Antibody mutants against a stress-response A/B barrel protein

The target was a stress-response A/B barrel domain-containing protein from Gammaproteobacteria.

Target sequence (residues written without a prefix): MFKRIVLLKSPDAAAVSTLLQELHAFPGQVPGLVAVEVIADSGERSLGFDQGFILTFTDESVLPGWREHPLHAGFRPRLRALCQMLIFDYPHPAPAHQKEDHYAYV

Starting antibody Fv (heavy chain H: and light chain L:, each numbered sequentially): VH: EVKLVESGGGLVQPGGSLSLSCAASGFDFKDSEMTWVRQPPGKALEWLALIDDYGGKDTTEYSASVKGRFTISRDNSQSILYLQMNALRAEDSATYYCTRESPFMTGKKYWGQGTTLTVSS VL: DIQMTQSPASLSVSVGETVTITCRATKNIYEVLAWYQQKQGRSPQLLVYAAKRLADGVPSRFSGSGSGTQFSLRINSLQSEDFGNYYCQHELDYPWTFGGGTKLEIK

Backbone model:
């Protein structure tokens, strides 16, 4: 598995919440995207990054197809217009049994 | 302080070539999306090209008006954006701006002061 | 390509009046639209992003509205410094096309 965590900071938390709900329809329509988790900070140490989501992919090789997919292409510019983003990618589970190196591209 | 300074404009004959530069400072250059936009004298703004980083490799997009003739590129170590312009035409005469977009800063768009290209015989 | 039709092309009004500039997209661009002000001899400056959000330092007499294919920029109580050109631009799909512009002249 390969995971992407996206943390979001926005002056319009309500608009972001509405937009993030669209992600729930993406698994089953986007090849290799197996899960979406929409998250919200319950603490006080997020530096204003109070919302986000976690994407779970079958493996890192699906990322080019995700980038080009119409659902992502329609979603990303709308999110970008509303938010500052932090993006953190990692292989999951830990790569102890994997034959190839997994690391985030920047 | 974000700074963008375009240079390299001038007078060129039709069919000629010219390279524009945009010197950048005050932000993480390699993580920014950057564009070129032009404006012919007294006319509307025209988006020309974009460069963005994906997985440590630059990706590019072009308007149909310049695709195949213009090439956007950058040197991340020097924080310089380039626009190579070939097969220049009279309609390419304009002020050229570099711009900076950032997925990490919403509501911020930065423009250089522009550099002027004149294509005439 | 997504085309942006901006109107009016020019407008001549007095200080203190209210004006509205419109922009129409050929496809649904949601709220992925920006408005720029450009004074003569200067670079464009961002006024509005995400269709309705004011950029930092922009006076509250400016407001943006709309979604989908129809958008407006409203300027209440025009000031003499509001003279110049106004452009909309979408950033949904490439190319990121601009509207044709609106020249705002103050009497």
């Amino acid at each position: 598995m390969f995971k992407r965590i996206v943390l979001l900071k926005s002056p319009d938390a309500a608009a972001v919440s509405t937009l993030l709900q669209e992600l729930h329809a993406f698994p089953g329509q986007v090849p290799g995207l197996v899960a979406v988790e929409v998250i919200a900070d319950s603490g006080e140490r997020s530096l204003g990054f109070d919302q986000g989501f976690i994407l779970t992919f079958t493996d890192e090789s699906v990322l080019p197809g995700w980038r080009e997919h119409p659902l992502h292409a329609g979603f990303r510019p709308r999110l970008r217009a509303l938010c500052q983003m932090l993006i953190f990618d990692y292989p999951h589970p830990a790569p102890a049994h994997q034959k190839e190196d997994h690391y985030a591209y920047v | 302080e974000v700074k963008l300074v375009e240079s390299g404009g001038g007078l060129v004959q039709p069919g000629g070539s010219l390279s524009l530069s945009c010197a950048a400072s005050g932000f993480d250059f390699k993580d920014s999306e950057m564009t070129w936009v032009r404006q012919p004298p007294g006319k509307a703004l025209e988006w020309l090209a974009l460069i963005d980083d994906y997985g440590g490799k630059d990706t590019t997009e072009y308007s149909a008006s310049v695709k195949g003739r213009f090439t956007i590129s950058r040197d991340n170590s020097q924080s310089i954006l380039y626009l190579q312009m070939n097969a220049l035409r009279a309609e390419d005469s304009a002020t050229y701006y570099c711009t900076r977009e950032s997925p990490f800063m919403t509501g911020k768009k930065y423009w250089g002061q522009g550099t002027t290209l004149t294509v005439s015989s | 390509d997504i085309q942006m039709t901006q109107s009016p092309a020019s407008l001549s009004v007095s200080v203190g009046e209210t004006v509205t500039i419109t922009c129409r997209a050929t496809k649904n661009i949601y709220e992925v639209l920006a408005w720029y002000q450009q004074k003569q001899g200067r670079s464009p400056q961002l006024l509005v992003y995400a269709a309705k959000r004011l950029a930092d330092g922009v006076p509250s007499r400016f407001s943006g509205s709309g979604s989908g294919t129809q958008f407006s920029l409203r300027i209440n109580s025009l000031q003499s410094e509001d003279f110049g050109n106004y452009y909309c631009q979408h950033e949904l799909d490439y190319p990121w096309t601009f509207g044709g512009g609106t020249k705002l002249e103050i009497k």

All structures and binding outcomes here were computed from models of the complex, and none was measured.

The first mutant combined H:Y54H with L:Y30G. In CDR-H2, H:Y54 lay against R67 and hydrogen-bonded to the L63 backbone, while L:Y30 in CDR-L1 rested on R78. Predicted affinity fell sharply relative to the parent sequence. The model could not place the mutant reliably. Tyrosine rings offer broad surfaces to arginine side chains, and shrinking one while removing the other probably cost that support.

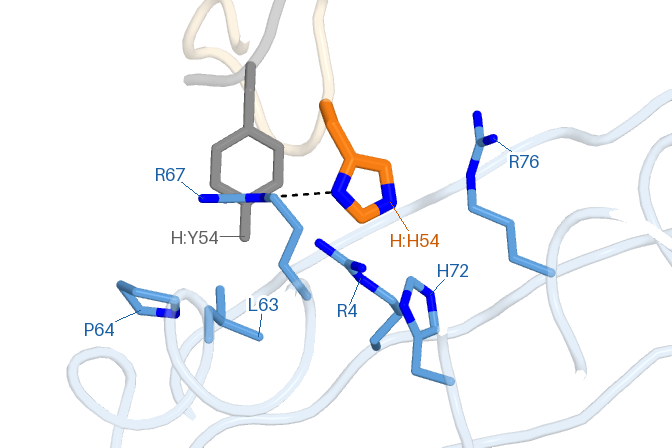
H:Y54H near L63, R67, H72 and R76, with the old side chain in gray, the new one in orange and target residues in blue. The close-ups each come from a single predicted structure, whose polar contacts are dashed; some don't hold up in repeat predictions, and the text doesn't count them.

The mutations H:G55D and H:F104Y came next. H:G55 had no regular partner, whereas H:F104 in CDR-H3 lay against M85 and hydrogen-bonded to Q84 through its backbone. The pair was computed to be neutral and was not kept. H:D55 formed a salt bridge with R4 but sat near the like-charged D89, effects that may have cancelled. H:Y104 still covered Q84 and M85.

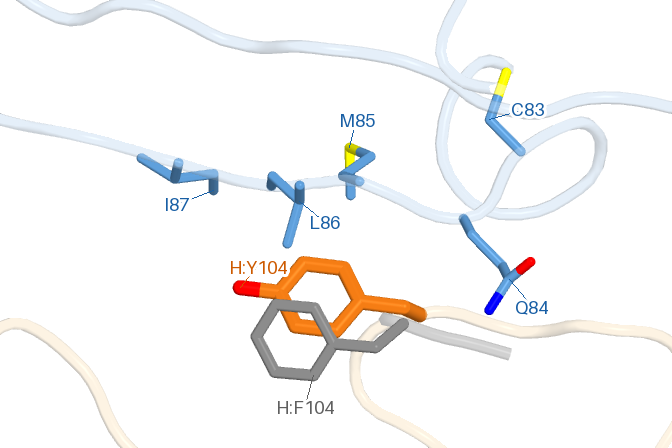
H:F104Y beside the target stretch from C83 to I87.

H:M105N replaced a CDR-H3 methionine that only grazed Q84. Predicted binding hardly changed, and the parent sequence stayed. The asparagine brushed R80 and L82 through Q84, and H:T106 settled against Q84, but these contacts apparently added little.

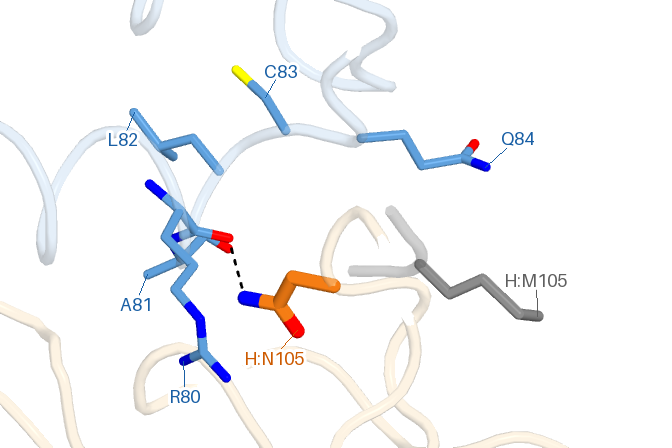
H:M105N with R80, A81, L82, C83 and Q84.

H:D53S removed a CDR-H2 charge that had no lasting contact with the target. By the model, this mutant was about as likely to bind as the parent sequence, which was retained. The serine found no partner either, so the position seemed peripheral, although H:T106 again met Q84.

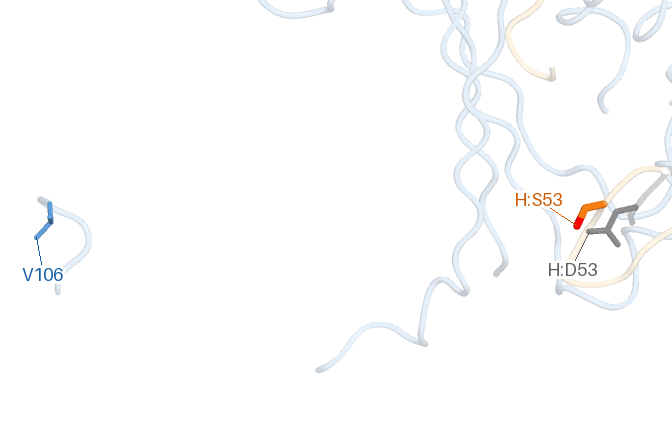
H:D53S shown with V106 of the target.

H:P103D was paired with L:Y30V. The CDR-H3 proline made a main-chain hydrogen bond with the backbone of M85, in a target strand, and L:Y30 leaned on R78. The pair was computed to be highly unfavorable. No dependable complex emerged. Losing the proline may have loosened the loop, and valine could hardly replace an aromatic face, but the two effects were not separable.

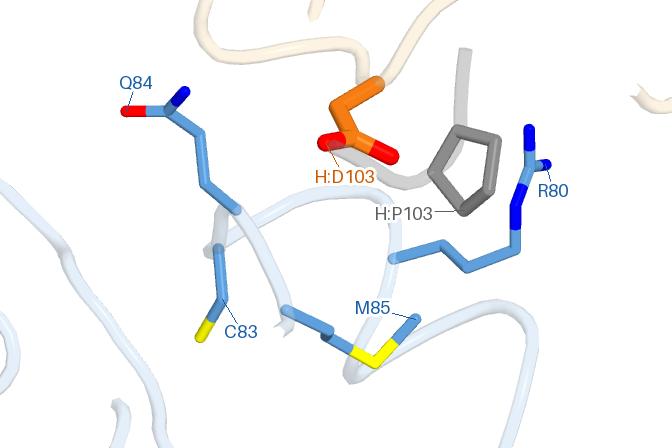
H:P103D near R80, C83, Q84 and M85.

L:V32P and L:A50L altered two small residues facing a target helix, with L:V32 of CDR-L1 against P77 and R78 and L:A50 of CDR-L2 against A81. Together they were predicted to impair binding severely. The binding geometry became uncertain. Proline may have distorted its loop, or leucine may have been too large for the space beside A81.

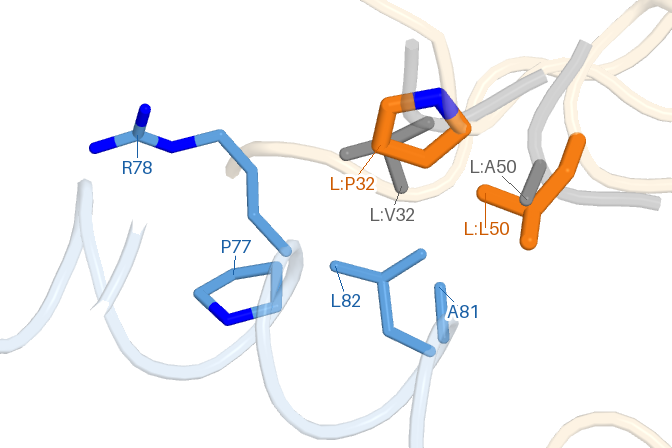
L:V32P and L:A50L beside P77, R78, A81 and L82.

In CDR-L3, L:Y94P was combined with L:W96Y. L:Y94 made no persistent target contact, and L:W96 only skimmed R80. Predicted affinity decreased. The model gave no trustworthy placement, and such sparse original contacts did not explain the loss. These aromatics may instead have supported the loop or the pairing of the antibody chains.

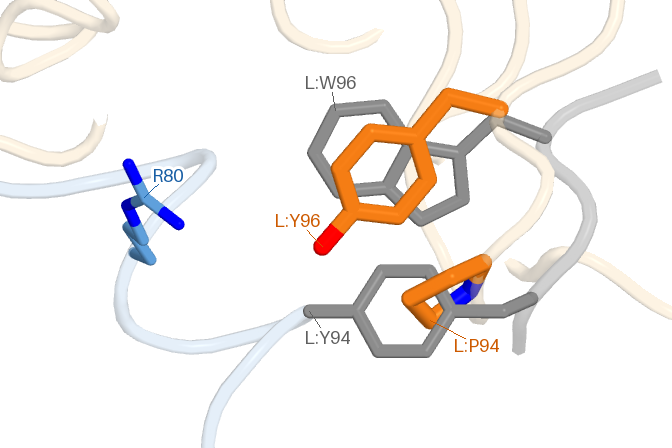
L:W96Y and L:Y94P shown with R80.

H:Y54F and L:Y30N returned to the tyrosines that lay against R67 and R78, the former also bonded to the L63 backbone. This mutant was far less likely to bind, by the model. Its position on the target was unresolved. Phenylalanine kept a ring but lacked the hydrogen-bonding hydroxyl, and asparagine offered R78 little surface, so either could have mattered.

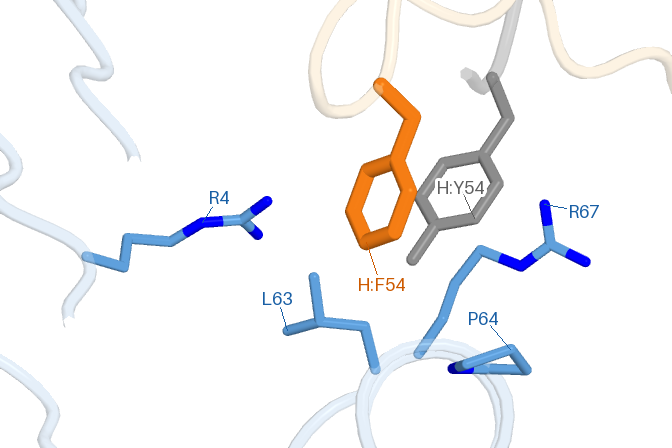
H:Y54F near R4, L63, P64 and R67.

L:R53N changed a CDR-L2 arginine that lay against D12 in a target loop and formed a salt bridge with it. Predicted affinity increased, and this mutant became the parent sequence. L:N53 rested on P11 instead. H:T106 gained a hydrogen bond to the R80 backbone, L:A50 reached L82, and L:V32 traded P77 for A81. The shorter side chain probably let the antibody sit more snugly on the helix, outweighing an exposed salt bridge.

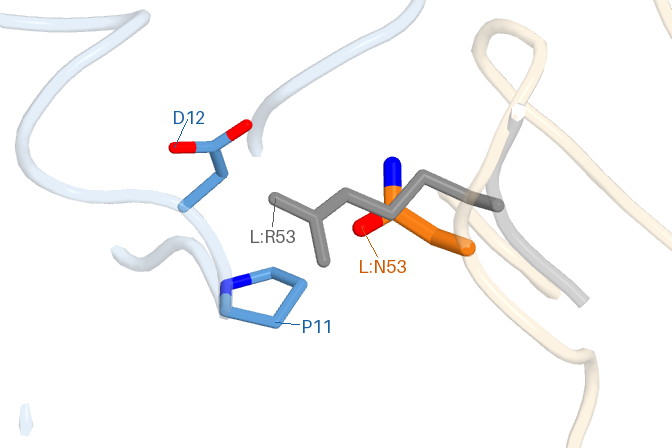
L:R53N beside P11 and D12.

H:E33V and L:E91R both replaced glutamates. H:E33 in CDR-H1 now formed salt bridges with R76 and R80, and L:E91 in CDR-L3 paired with R80. The combination was computed to be strongly unfavorable. No clear binding mode remained, plausibly because R80 lost acidic partners and faced another positive charge.

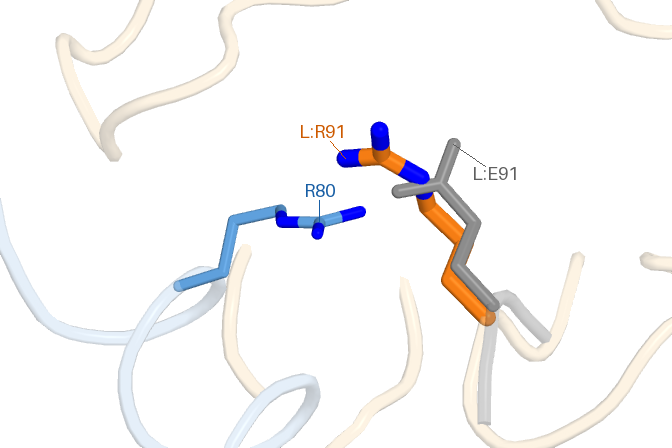
L:E91R shown with R80.

H:E33K was tested with L:Y49Q. The glutamate bridged R76 and R80, while the framework tyrosine lightly touched P11 and A81. Predicted affinity dropped steeply. The complex could not be modeled with confidence. Repulsion between lysine and the arginines was a likely cause, though the tyrosine's loss may have contributed.

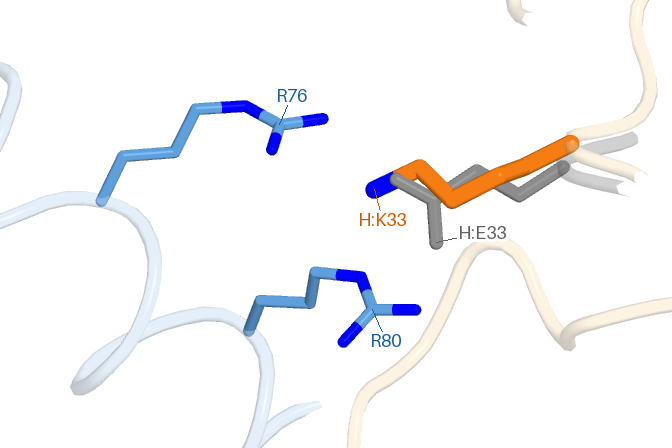
H:E33K with R76 and R80, the mutant superimposed on the pose of the parent sequence.

H:E33Y and L:Y30N changed the acidic partner of R76 and R80 along with the ring resting on R78. The model judged binding much less likely. It again found no reliable arrangement. Valine, lysine and tyrosine at H:33 all lacked the negative charge, suggesting that it mattered, although each came with a second mutation.

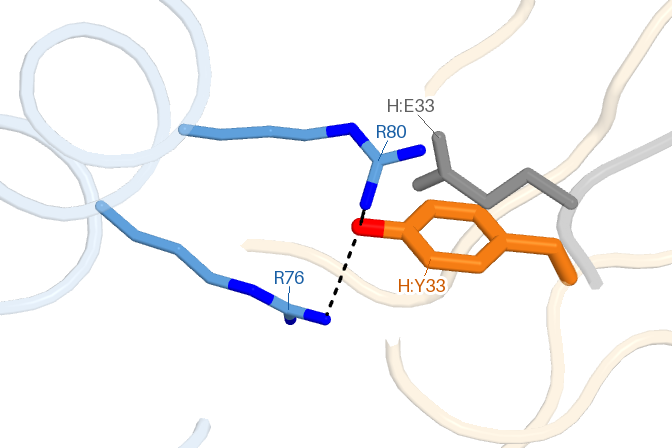
H:E33Y shown with R76 and R80.

H:M105N was tried again, now alongside the inherited L:N53, with the methionine still only brushing Q84. The mutation was computed to be neutral and was left out. The asparagine hydrogen-bonded to Q84, but such a bond may gain little when it merely replaces bonds to water.

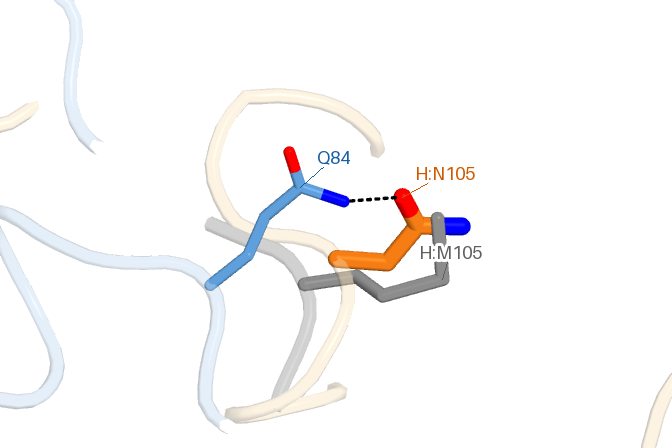
H:M105N beside Q84.

L:A50L was combined with L:E91R. The alanine fitted against A81 and L82, and the glutamate paired with R80. The mutations were predicted to impair binding greatly. The model settled on no convincing complex. Crowding at the helix and repulsion from R80 were both plausible, and neither mutation was tested alone.

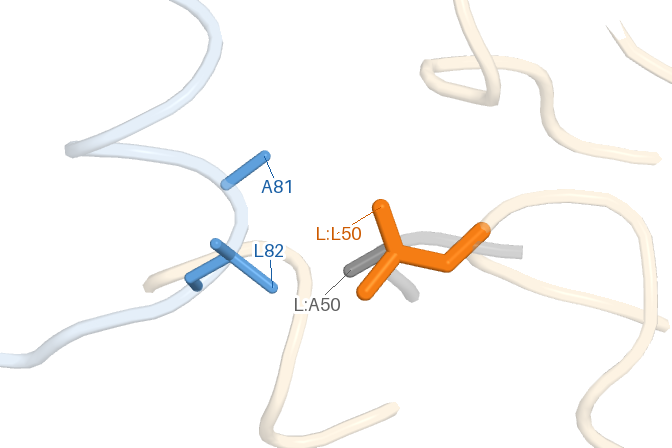
L:A50L beside A81 and L82.

H:T106P was paired with L:E31L. The CDR-H3 threonine hydrogen-bonded to the backbones of R80 and A81 and lay against C83 and Q84, while the CDR-L1 glutamate had no stable partner. The pair was predicted to improve binding, and both mutations entered the parent sequence. H:P106 nestled against A81, C83 and Q84 without those hydrogen bonds, L:L31 grazed D12, A15 and L82, and L:A50 left A81. Proline may have stiffened the loop, or leucine may have removed an unhelpful charge near D12.

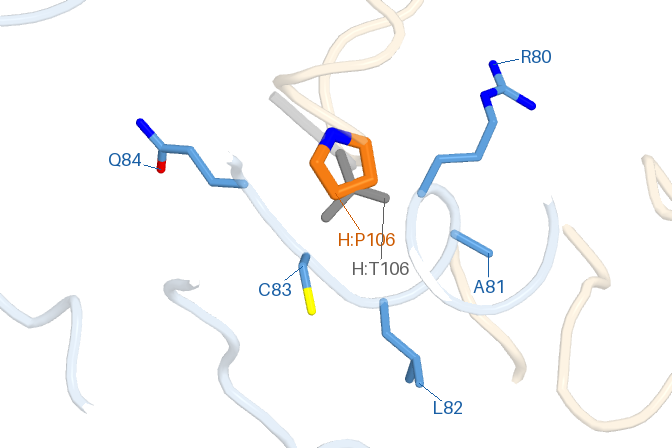
H:T106P with R80, A81, L82, C83 and Q84.

L:L31I and L:N53D altered the leucine that skimmed D12, A15 and L82 and the asparagine resting on P11. Predicted affinity decreased sharply. The antibody shifted, with L:I31 against P11 and D12 and L:D53 out of contact. H:D52 gained a salt bridge to R80, but those from H:E33 to R76 and H:E101 to R80 were lost, as was a main-chain hydrogen bond between H:F104 and M85. Repulsion from D12 or isoleucine's different branching may have driven the move.

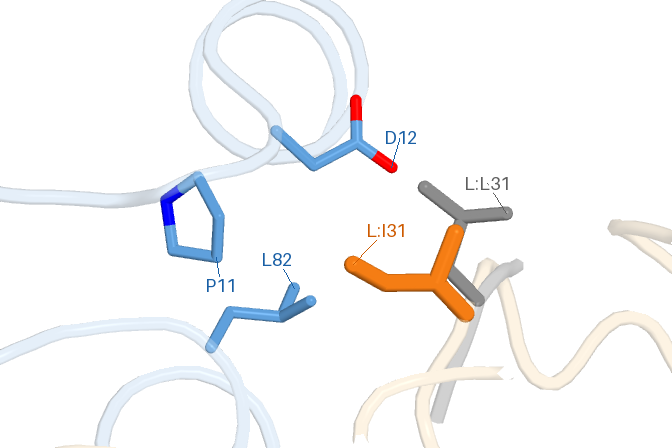
L:L31I near P11, D12 and L82, with the parent antibody superimposed on the new pose.

H:M105N was then combined with H:G107E in CDR-H3. The methionine now lay against Q84, and the glycine had no consistent target contact. The pair was computed to be favorable and was carried forward. H:N105 stayed against Q84 and H:E107 found no steady partner, while H:P106 left Q84 and L:L92 left P77. These contacts did not explain the gain. H:M105N had been neutral in earlier backgrounds, but without H:G107E alone the credit could not be assigned.

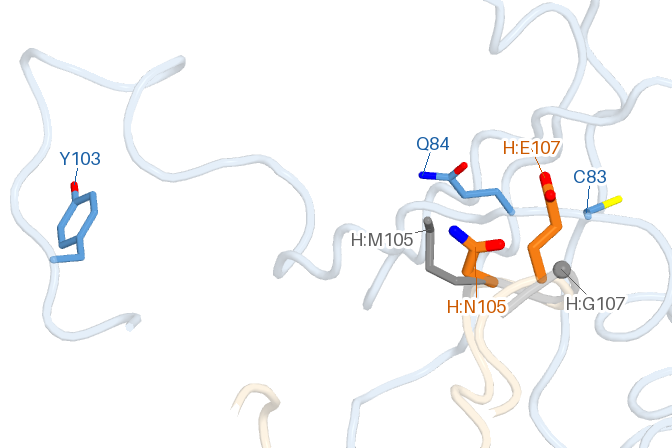
H:M105N and H:G107E shown with C83, Q84 and Y103 of the target.

H:D52E and L:V32Q lengthened a CDR-H2 aspartate that grazed R76 and a valine seated against R78 and A81. This mutant was much less likely to bind, by the model. H:E52 still only brushed R76. L:Q32 kept the valine's contacts and hydrogen-bonded to the P77 backbone, H:S102 gained a backbone hydrogen bond with R80, and L:L31 met L82, while L:L92 lost R78. The contacts gave no clear reason for so large a loss, though burying a polar amide may have been costly.

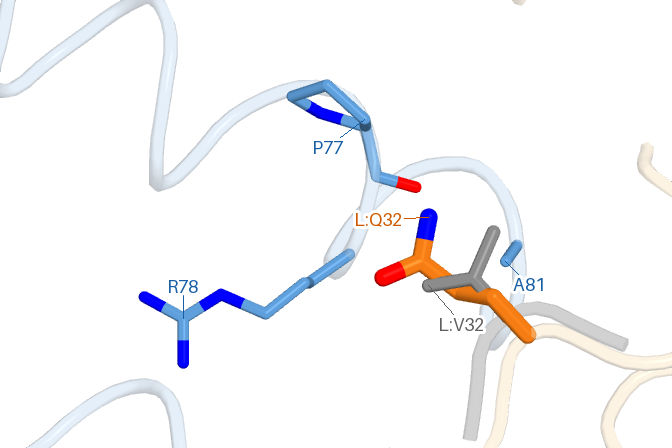
L:V32Q beside P77, R78 and A81.

The best design therefore carried H:M105N, H:T106P, H:G107E, L:E31L and L:R53N. Its predicted binding was far better than that of the starting antibody, and its interface was modeled with confidence.

Final sequence: VH: EVKLVESGGGLVQPGGSLSLSCAASGFDFKDSEMTWVRQPPGKALEWLALIDDYGGKDTTEYSASVKGRFTISRDNSQSILYLQMNALRAEDSATYYCTRESPFNPEKKYWGQGTTLTVSS VL: DIQMTQSPASLSVSVGETVTITCRATKNIYLVLAWYQQKQGRSPQLLVYAAKNLADGVPSRFSGSGSGTQFSLRINSLQSEDFGNYYCQHELDYPWTFGGGTKLEIK

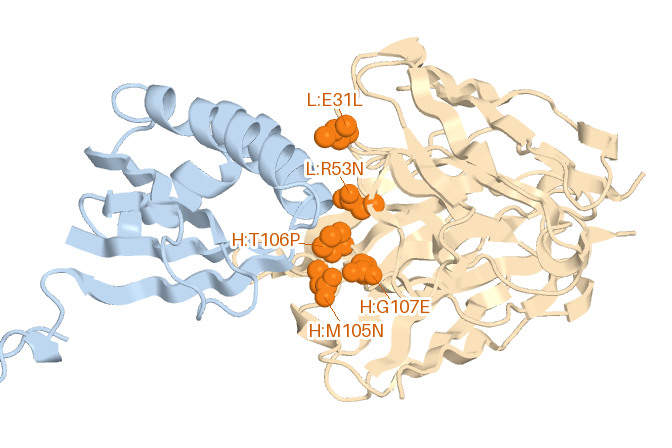
The whole final complex, with the target in pale blue, the antibody in pale orange and side chains that differ from the start as orange spheres.

The predictions favored meeting this target's arginines with acids and aromatic rings. H:E33 paired with R76 and R80, and H:E101 with R80. H:Y54 lay against R67 and R76 and hydrogen-bonded to H72 and the R67 backbone, while L:Y30 and L:L92 covered R78. Around A81, L82 and C83, the favored residues were compact and nonpolar, namely L:V32, L:A50 and H:P106. The adjoining strand took a main-chain hydrogen bond and an aromatic ring from H:F104 at M85 and I87, with H:N105 against Q84. At P11, the model preferred a short, neutral L:N53 to arginine, and L:K52 supplied a salt bridge to D12.

The predictions argued against removing the acid at H:33, placing positive charge near R80, losing the tyrosines at H:54 and L:30, enlarging L:32 or L:50, and putting an acid at L:53. These cautions all came from double mutants, so they were less certain for any single position. An added hydrogen bond or salt bridge did not by itself ensure higher predicted affinity.